Replacements in a nanobody against a Pseudomonadota acyltransferase

Target, an acyltransferase from Pseudomonadota (possibly a single domain): MNRFNPGYFTEDELRDFGIASVGVNVRVARNCTIIGLANISIGDNVRIDGYSTITASGEGFFKLGSYIHLGGHSTILATGGVVMDDFTCISHGVRIYTTSDDYSGEIITNP

Starting nanobody, numbered sequentially rather than by an antibody scheme: DVQLVESGGGLVQPGGSLRLSCAASESISGIKILAWYRQGPGEQRELVAVIGSGGRTYYADSVKGRFTISRDNAKNMVYLLMSNLRPEDTAVYYCNRGDGRPWGQGTQVTVSS

Computed backbone of the complex, before any changes:
Amino acid sequence: MNRFNPGYFTEDELRDFGIASVGVNVRVARNCTIIGLANISIGDNVRIDGYSTITASGEGFFKLGSYIHLGGHSTILATGGVVMDDFTCISHGVRIYTTSDDYSGEIITNP
Amino acid sequence: DVQLVESGGGLVQPGGSLRLSCAASESISGIKILAWYRQGPGEQRELVAVIGSGGRTYYADSVKGRFTISRDNAKNMVYLLMSNLRPEDTAVYYCNRGDGRPWGQGTQVTVSS
Repeated sequence: MNRFNPGYFTEDELRDFGIASVGVNVRVARNCTIIGLANISIGDNVRIDGYSTITASGEGFFKLGSYIHLGGHSTILATGGVVMDDFTCISHGVRIYTTSDDYSGEIITNP
Repeated sequence: DVQLVESGGGLVQPGGSLRLSCAASESISGIKILAWYRQGPGEQRELVAVIGSGGRTYYADSVKGRFTISRDNAKNMVYLLMSNLRPEDTAVYYCNRGDGRPWGQGTQVTVSS
């Protein structure tokens, strides 16, 4: 990989790095910063674009469903727990911050 | 690898309470994220509640304040305590990791009006 086209982690690589669970057809851009991978679960058909920061360390979790596209340059602080429902498409630059409680009113969910 | 078996469903009157149980075939101490789902008649399966290994929880808006998810790693159990039940809570309830693994038989909850 080079700095101009860093590519994506495959689901097998994510499992090797200790993701809590991951389905099939999952692509996570290699230039994302991910802290707390063991507290992240991903369904099927998910793409996470580059330069995103995802933190699910400590008591937090980030549970993504299936058929999800998370746009680049997004920040997810899931220390309070974040659920992203099936069929969620989020454009670039989304910021989700949680602390001790679930901010479900601030989580973008699409049935 | 780990099998999750739901139980505790039944017929209950509106306003009543019921506790669902999910028994794991192996230790759940290593399972980071566990969830309850439900599927009503003619409906899509929907997420109800999530619990992480650190005890953080998430609830769907339709059940927030009425349902409580918990886990007991020593007993390899996950629970869903349902209070103030409504007819629209009628569904088959499933315990799952939510990662595409096979669904169990579920446990039927019926709230008769």

The structures and binding effects here are a prediction model's presumably reasonable guesses, and none is measured.

1. Q: The binder's I33, in CDR1, rests against target I40 and F61. In what direction, if any, would I33K move predicted binding? A: Downward. The model cannot place the binder reliably, probably because a charged lysine suits these hydrophobic neighbors poorly. The starting nanobody remains the parent sequence, the best so far and the basis for the next design.

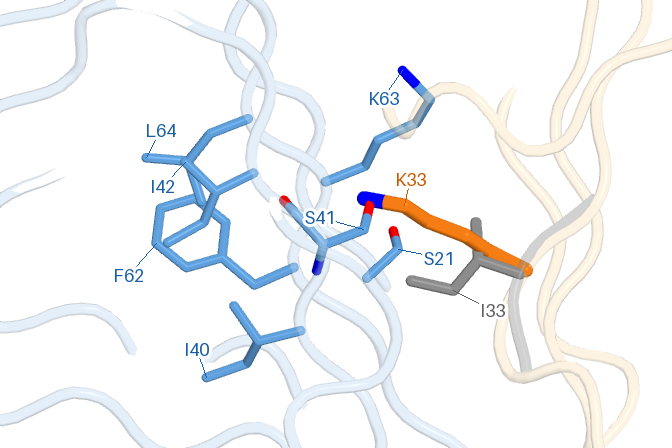
I33K overlaid on the parent pose near target I40, S41 and K63, with the old side chain gray, the new one orange and target residues blue. Here and below, any dashes link polar atoms that lie close in one sampled model; some don't hold up in repeat predictions, and the text doesn't count them.

2. Q: In the binder's CDR2, G52 grazes target F61 and Y58 lies against target F61 and V83. In CDR3, R97 brushes target A20 and K63, and D99 meets target S21. If the binder carried G52P, Y58Q, R97Q and D99Q, would predicted binding get stronger? A: No, it would weaken, with no dependable pose. Losing the aromatic ring may matter, but no replacement is isolated. The parent sequence stays.

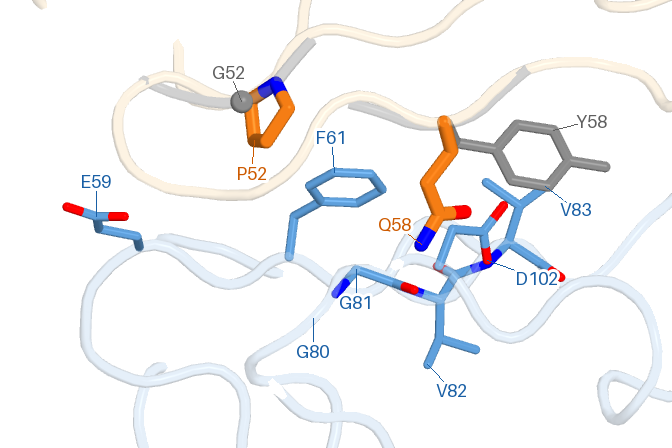
Y58Q and G52P overlaid on the parent pose near target E59, F61 and V83.

3. Q: Binder D99 touches target S21, while G100 has no lasting contact. In the model, do D99Q and G100Q tighten or loosen the complex? A: They tighten it, giving a new parent sequence. Q99 meets target G43 and hydrogen-bonds to target S66, Q100 takes over at target S21, and binder R101 gains a salt bridge to target D44. The longer, neutral amides plausibly reach this polar surface better, though their shares are unknown.

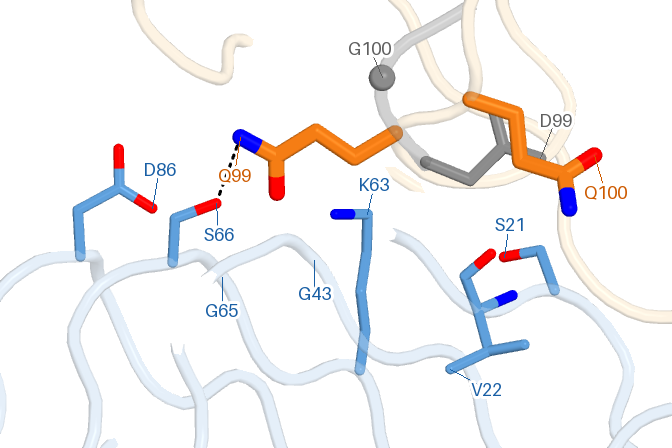
D99Q and G100Q with target S21, G43 and S66.

4. Q: Binder I33 now nestles against target N39, I40, S41 and F61. How is predicted binding affected by I33L? A: Negatively, so the parent sequence stays. L33 keeps target S41 and F61 but loses N39 and I40, although binder Q99 gains a hydrogen bond to the target's L64 backbone. Leucine's different branching seems to fit less well in this version of the loop.

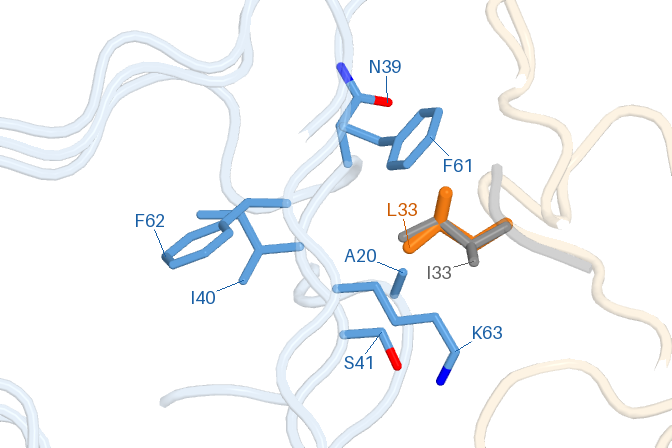
I33L with target N39, I40, S41 and F61.

5. Q: Binder Q99 touches target G43 and hydrogen-bonds to target S66. What's the predicted binding verdict on Q99N? A: Unfavorable: weaker binding. N99 keeps the G43 contact but loses the hydrogen bond, even as binder L47 picks up target K63. Asparagine, a carbon shorter, probably lacks the reach. The parent sequence is kept.

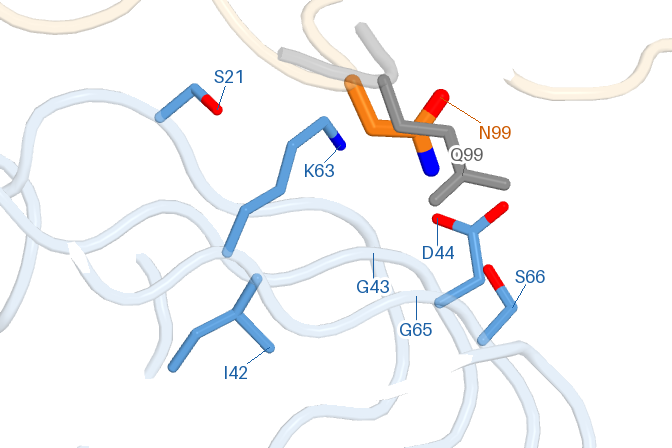
Q99N with target G43 and S66.

6. Q: In CDR1, binder K32 contacts target A38, and I33 contacts target N39, I40, S41 and F61. Is the binder expected to bind better or worse after K32Y and I33M? A: Better, and both are carried forward. Both new side chains add target A20, and M33 forms a backbone-to-backbone hydrogen bond with target A38. Binder Y37 and L47 settle against target K63, and binder S53 bonds through backbone to target N39, while binder V50 loses K63 and Q99 loses target S66. Together, the ring and flexible methionine may seat the loop more fully.

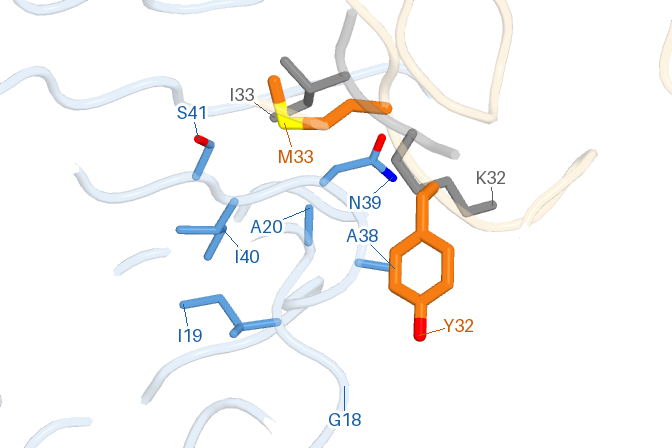
I33M and K32Y with target A20, A38, N39 and I40.

7. Q: Binder I31 in CDR1 skims target A38 and N39, and R101 in CDR3 pairs with target D44. Which way, if any, would I31F and R101N move predicted binding? A: Sharply downward, with no trustworthy pose. Asparagine cannot keep the salt bridge and phenylalanine may crowd the edge, so either could be responsible. The parent sequence stays.

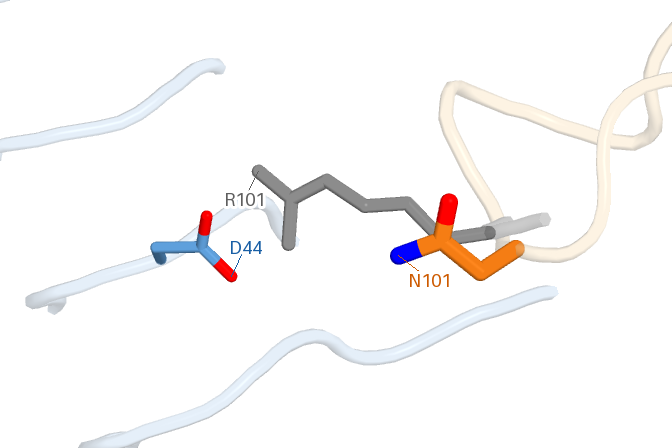
R101N overlaid on the parent pose near target D44.

8. Q: Binder M33 spans target A20, N39 to S41 and F61, and bonds to the A38 backbone. Binder Q99 now touches target I42 and G43 and hydrogen-bonds with target S21, S41 and L64. With M33I and Q99D, would modelled binding get stronger? A: No, it would weaken greatly, and both are dropped. I33 loses target A20 and the A38 bond, and D99 merely grazes target K63 and S66. Binder Y32, Y37 and S53 also lose contacts. Restoring these starting residues seems to unseat both CDR1 and CDR3.

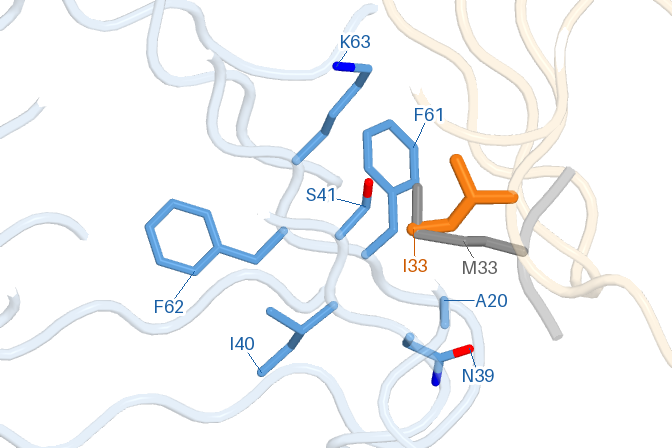
M33I with target A20, N39, I40, S41 and F61.

9. Q: Binder V50 in CDR2 leans on target F61, and R97 lies against target A20, hydrogen-bonding to the I19 and A20 backbone. In the model, do V50F and R97N tighten or loosen the complex? A: They loosen it greatly, leaving the pose uncertain. The ring may be too large, or asparagine too short to reach that backbone. The parent sequence stands.

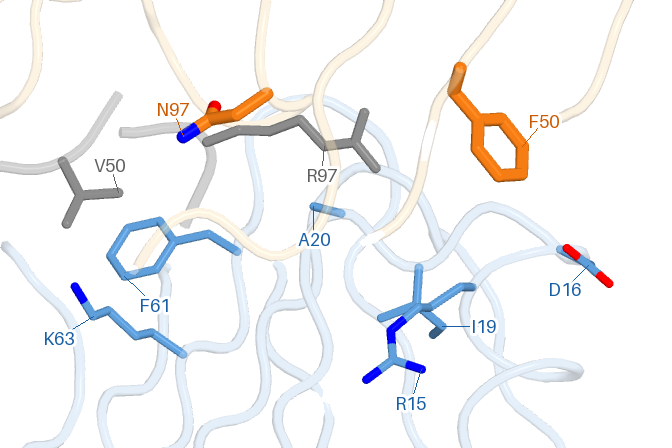
R97N and V50F with target I19, A20 and F61.

10. Q: Binder R56 in CDR2 forms a salt bridge with target E59, touches target F61 and G80, and bonds to the target's T99 backbone. How does R56E affect predicted binding? A: Very negatively, and no reliable pose emerges. Placing a negative charge beside target E59 probably turns attraction into repulsion. The parent sequence stays.

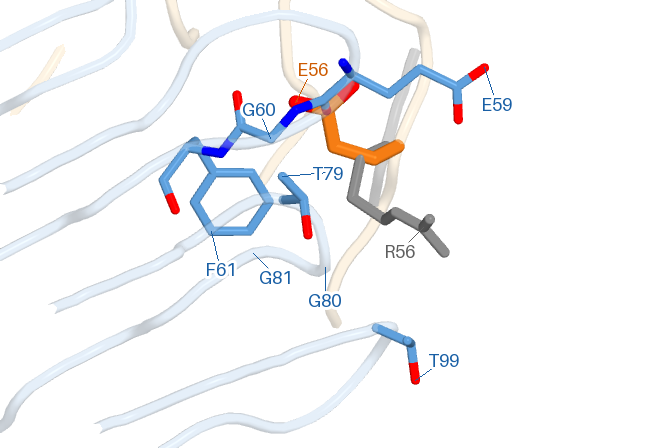
R56E overlaid on the parent pose near target E59, F61 and T99.

11. Q: Binder V50 and R56 both contact target F61, and R56 also pairs with target E59. What's the computed binding verdict on V50D and R56N? A: Strongly unfavorable: much weaker binding, without a settled pose. Burying aspartate against an aromatic ring is likely costly, though the effect of N56 cannot be separated. Neither is kept.

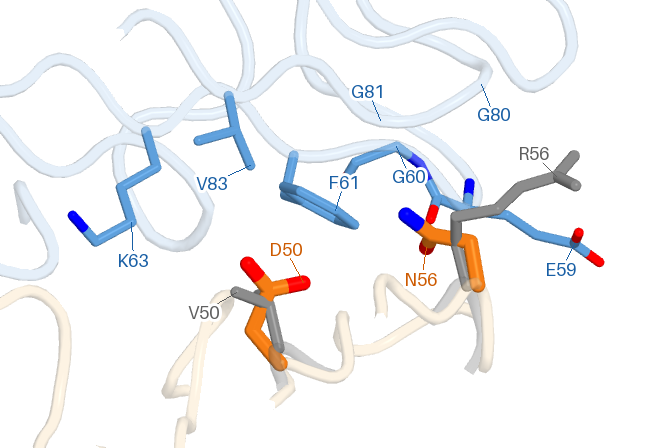
R56N and V50D overlaid on the parent pose near target E59, F61 and K63.

12. Q: Binder I31 only brushes target A38 and N39. Is the binder predicted to bind better or worse after I31T? A: Better, and this becomes the parent sequence. T31 just grazes target A38, so the contacts do not explain the gain. A smaller, polar residue may simply suit the interface's edge.

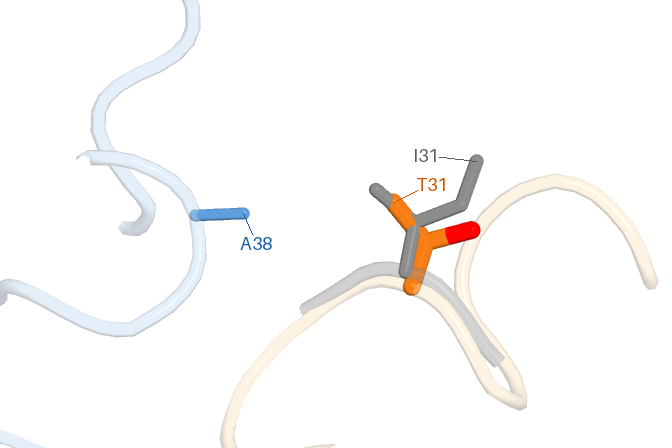
I31T with target A38.

13. Q: Binder S29 and G30 in CDR1 make no stable target contacts. M33 covers target A20, N39 to S41 and F61, with backbone bonds to A38 and N39. Binder R56 pairs with target E59, touches F61, G80 and S100, and bonds to the T79 backbone. In what direction, if any, would S29G, G30S, M33L and R56G move predicted binding? A: Upward, and all enter the parent sequence. G29 and S30 still make no stable contact. L33 gives up target F61 and the N39 bond but keeps the rest, including the I40 contact that leucine lost in design 4. G56 trades arginine's contacts for a backbone-to-backbone hydrogen bond with target E59, and binder Y37 hydrogen-bonds to target K63. Glycine may let CDR2 approach more closely. No single replacement earns the credit, but the E59 salt bridge appears dispensable.

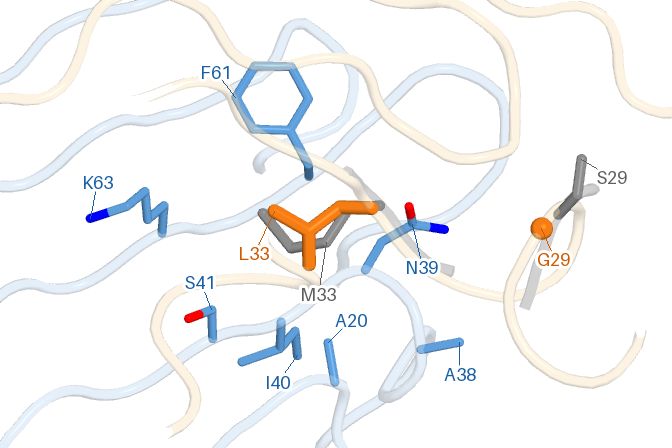
M33L and S29G with target A20, A38, N39 and I40.

14. Q: Binder L33 sits against target A20 and N39 to S41, and S53 in CDR2 hydrogen-bonds with target N39. If the binder carried L33F and S53R, would predicted binding get stronger? A: No, it would be far weaker, with no convincing pose. Both add bulk near target N39, where there may be little room. The parent sequence stays.

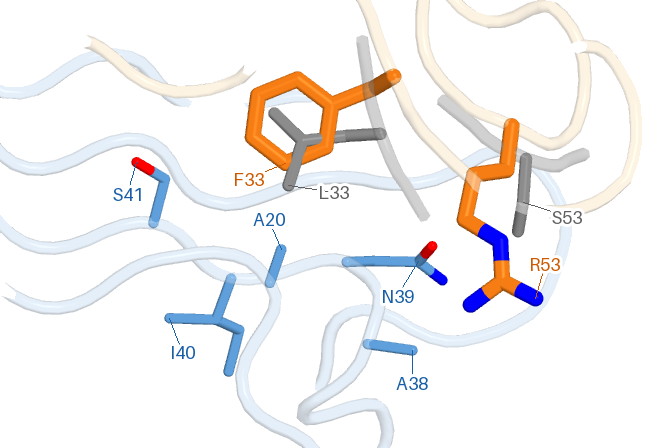
L33F and S53R with target A20, N39 and I40.

15. Q: Binder T31 skims target A38, L33 and G56 bond to the backbone of target A38 and E59 respectively, and Q100 touches target S21. In the model, do T31D, L33P, G56Y and Q100M tighten or loosen the complex? A: They loosen it severely, and the binder's position becomes uncertain. Proline lacks a backbone NH and tyrosine is far bulkier than glycine, so both backbone bonds may suffer, though the cause is not isolated. None is kept.

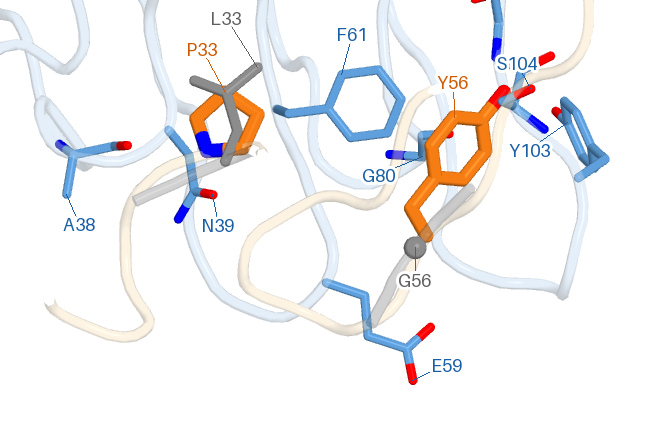
L33P and G56Y overlaid on the parent pose near target A38, N39 and E59.

16. Q: Binder Q100 rests on target S21. How is predicted binding affected by Q100L? A: It isn't, really, so the parent sequence stays. L100 makes the same contact, while binder R97 gains contact with target A20 and loses its bond to the I19 backbone. The amide at position 100 seems unnecessary.

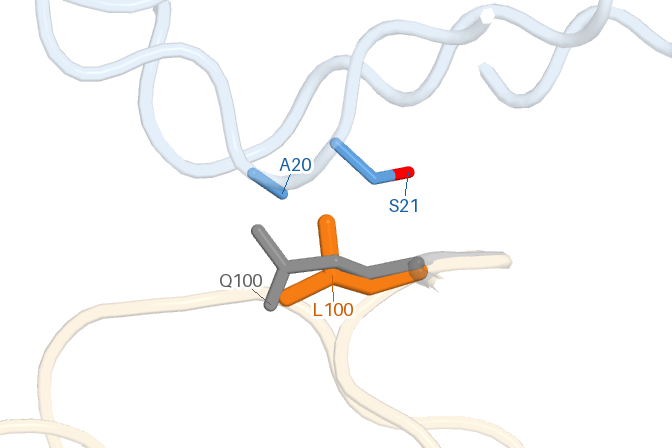
Q100L with target A20 and S21.

17. Q: Binder T31 grazes target A38. In CDR2, G56 bonds to target E59, T57 brushes target F61, and Y58 lies on target F61 and V83. What's the predicted binding verdict on T31F, G56Y, T57S and Y58R? A: Very unfavorable, with no dependable pose. Possible causes include crowding at positions 31 and 56 and a charge facing the hydrophobic patch. The parent sequence stands.

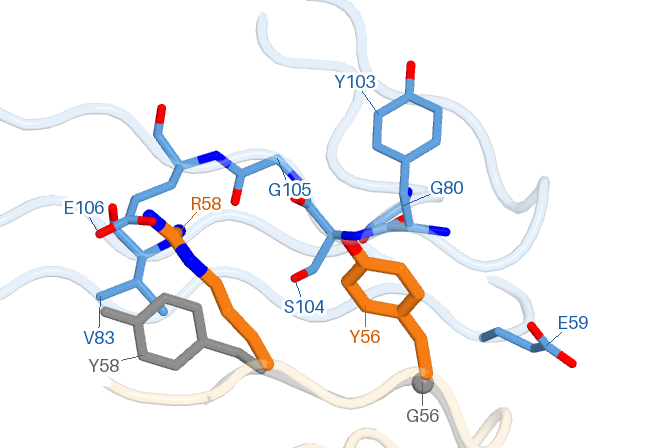
Y58R and G56Y overlaid on the parent pose near target E59, G80 and V83.

18. Q: Binder T31 lightly contacts target A38, and L33 fits against target A20 and N39 to S41. Is the binder expected to bind better or worse after T31L and L33N? A: Much worse, apparently, as the model finds no reliable placement. Polar asparagine probably suits target I40 poorly, and leucine may undo threonine's advantage. Both are discarded.

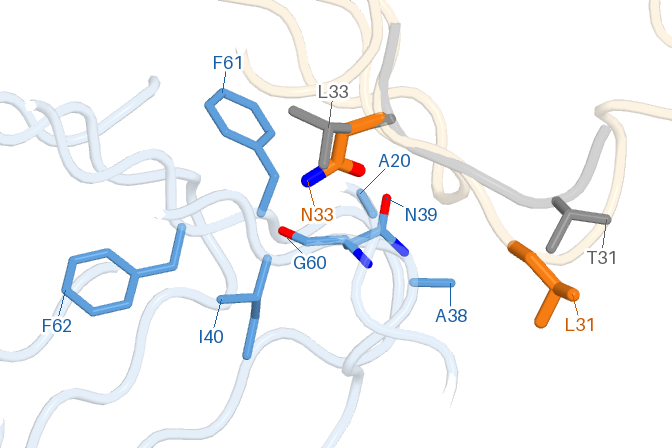
L33N and T31L overlaid on the parent pose near target A20, A38 and I40.

19. Q: Binder L33 bonds to the target's A38 backbone, G52 skims target N39 and F61, Y58 covers target F61 and V83, and Q99 bonds with target S21, S41 and L64. Which way, if any, would L33P, G52Y, Y58S and Q99G move predicted binding? A: Steeply downward, without a credible pose. Contacts in every CDR are disturbed at once, so blame cannot be assigned. The parent sequence stays.

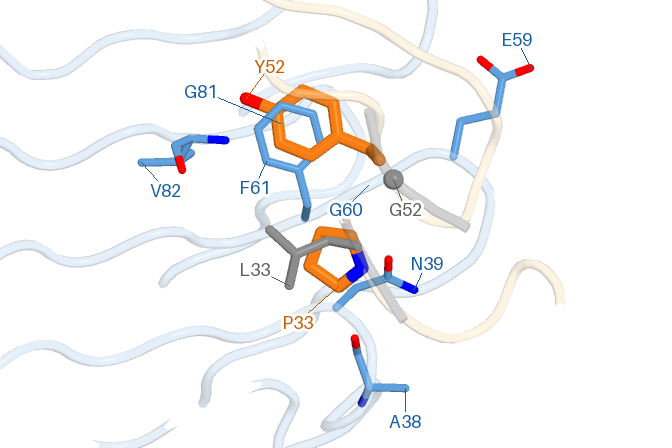
L33P and G52Y overlaid on the parent pose near target A38, N39 and F61.

The best overall is design 13, predicted to bind far better than the starting nanobody, with a confidently modelled interface: DVQLVESGGGLVQPGGSLRLSCAASESIGSTYLLAWYRQGPGEQRELVAVIGSGGGTYYADSVKGRFTISRDNAKNMVYLLMSNLRPEDTAVYYCNRGQQRPWGQGTQVTVSS

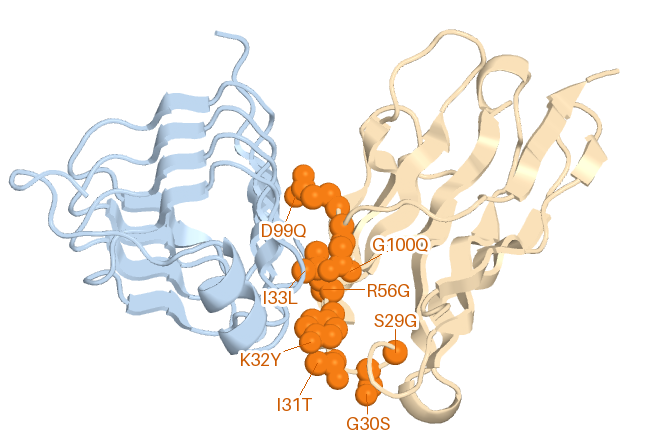
The whole final complex, with the target pale blue, the binder pale orange and side chains that differ from the start as orange spheres.

The predictions favor a binder that combines hydrophobic packing with hydrogen bonds to the target's backbone. In CDR1, they favor Y32 against target A20 and A38, a small polar T31, and a nonpolar, non-aromatic residue at position 33 over target I40. The choice among isoleucine, methionine and leucine there appears to depend on the surrounding sequence. Binder V50 and Y58 cover target F61, Y58 and framework L47 cover target V83, and framework Y37 bonds to target K63. Small residues serve in CDR2, with S53 bonding to target N39 and G56 to the target's E59 backbone.

In CDR3, the predictions favor glutamine's length at position 99, near target S21, S41 and L64, while position 100 accepts glutamine or leucine. The best design also keeps R97 on the target's I19 and A20 backbone and R101 paired with target D44, though neither is tested alone.

The clearest replacements to avoid are lysine at binder position 33, glutamate at 56 and asparagine at 99. On evidence from combined replacements only, the predictions also disfavor proline at 33, aromatic bulk at 31, 33, 50, 52 or 56, and loss of the Y58 ring.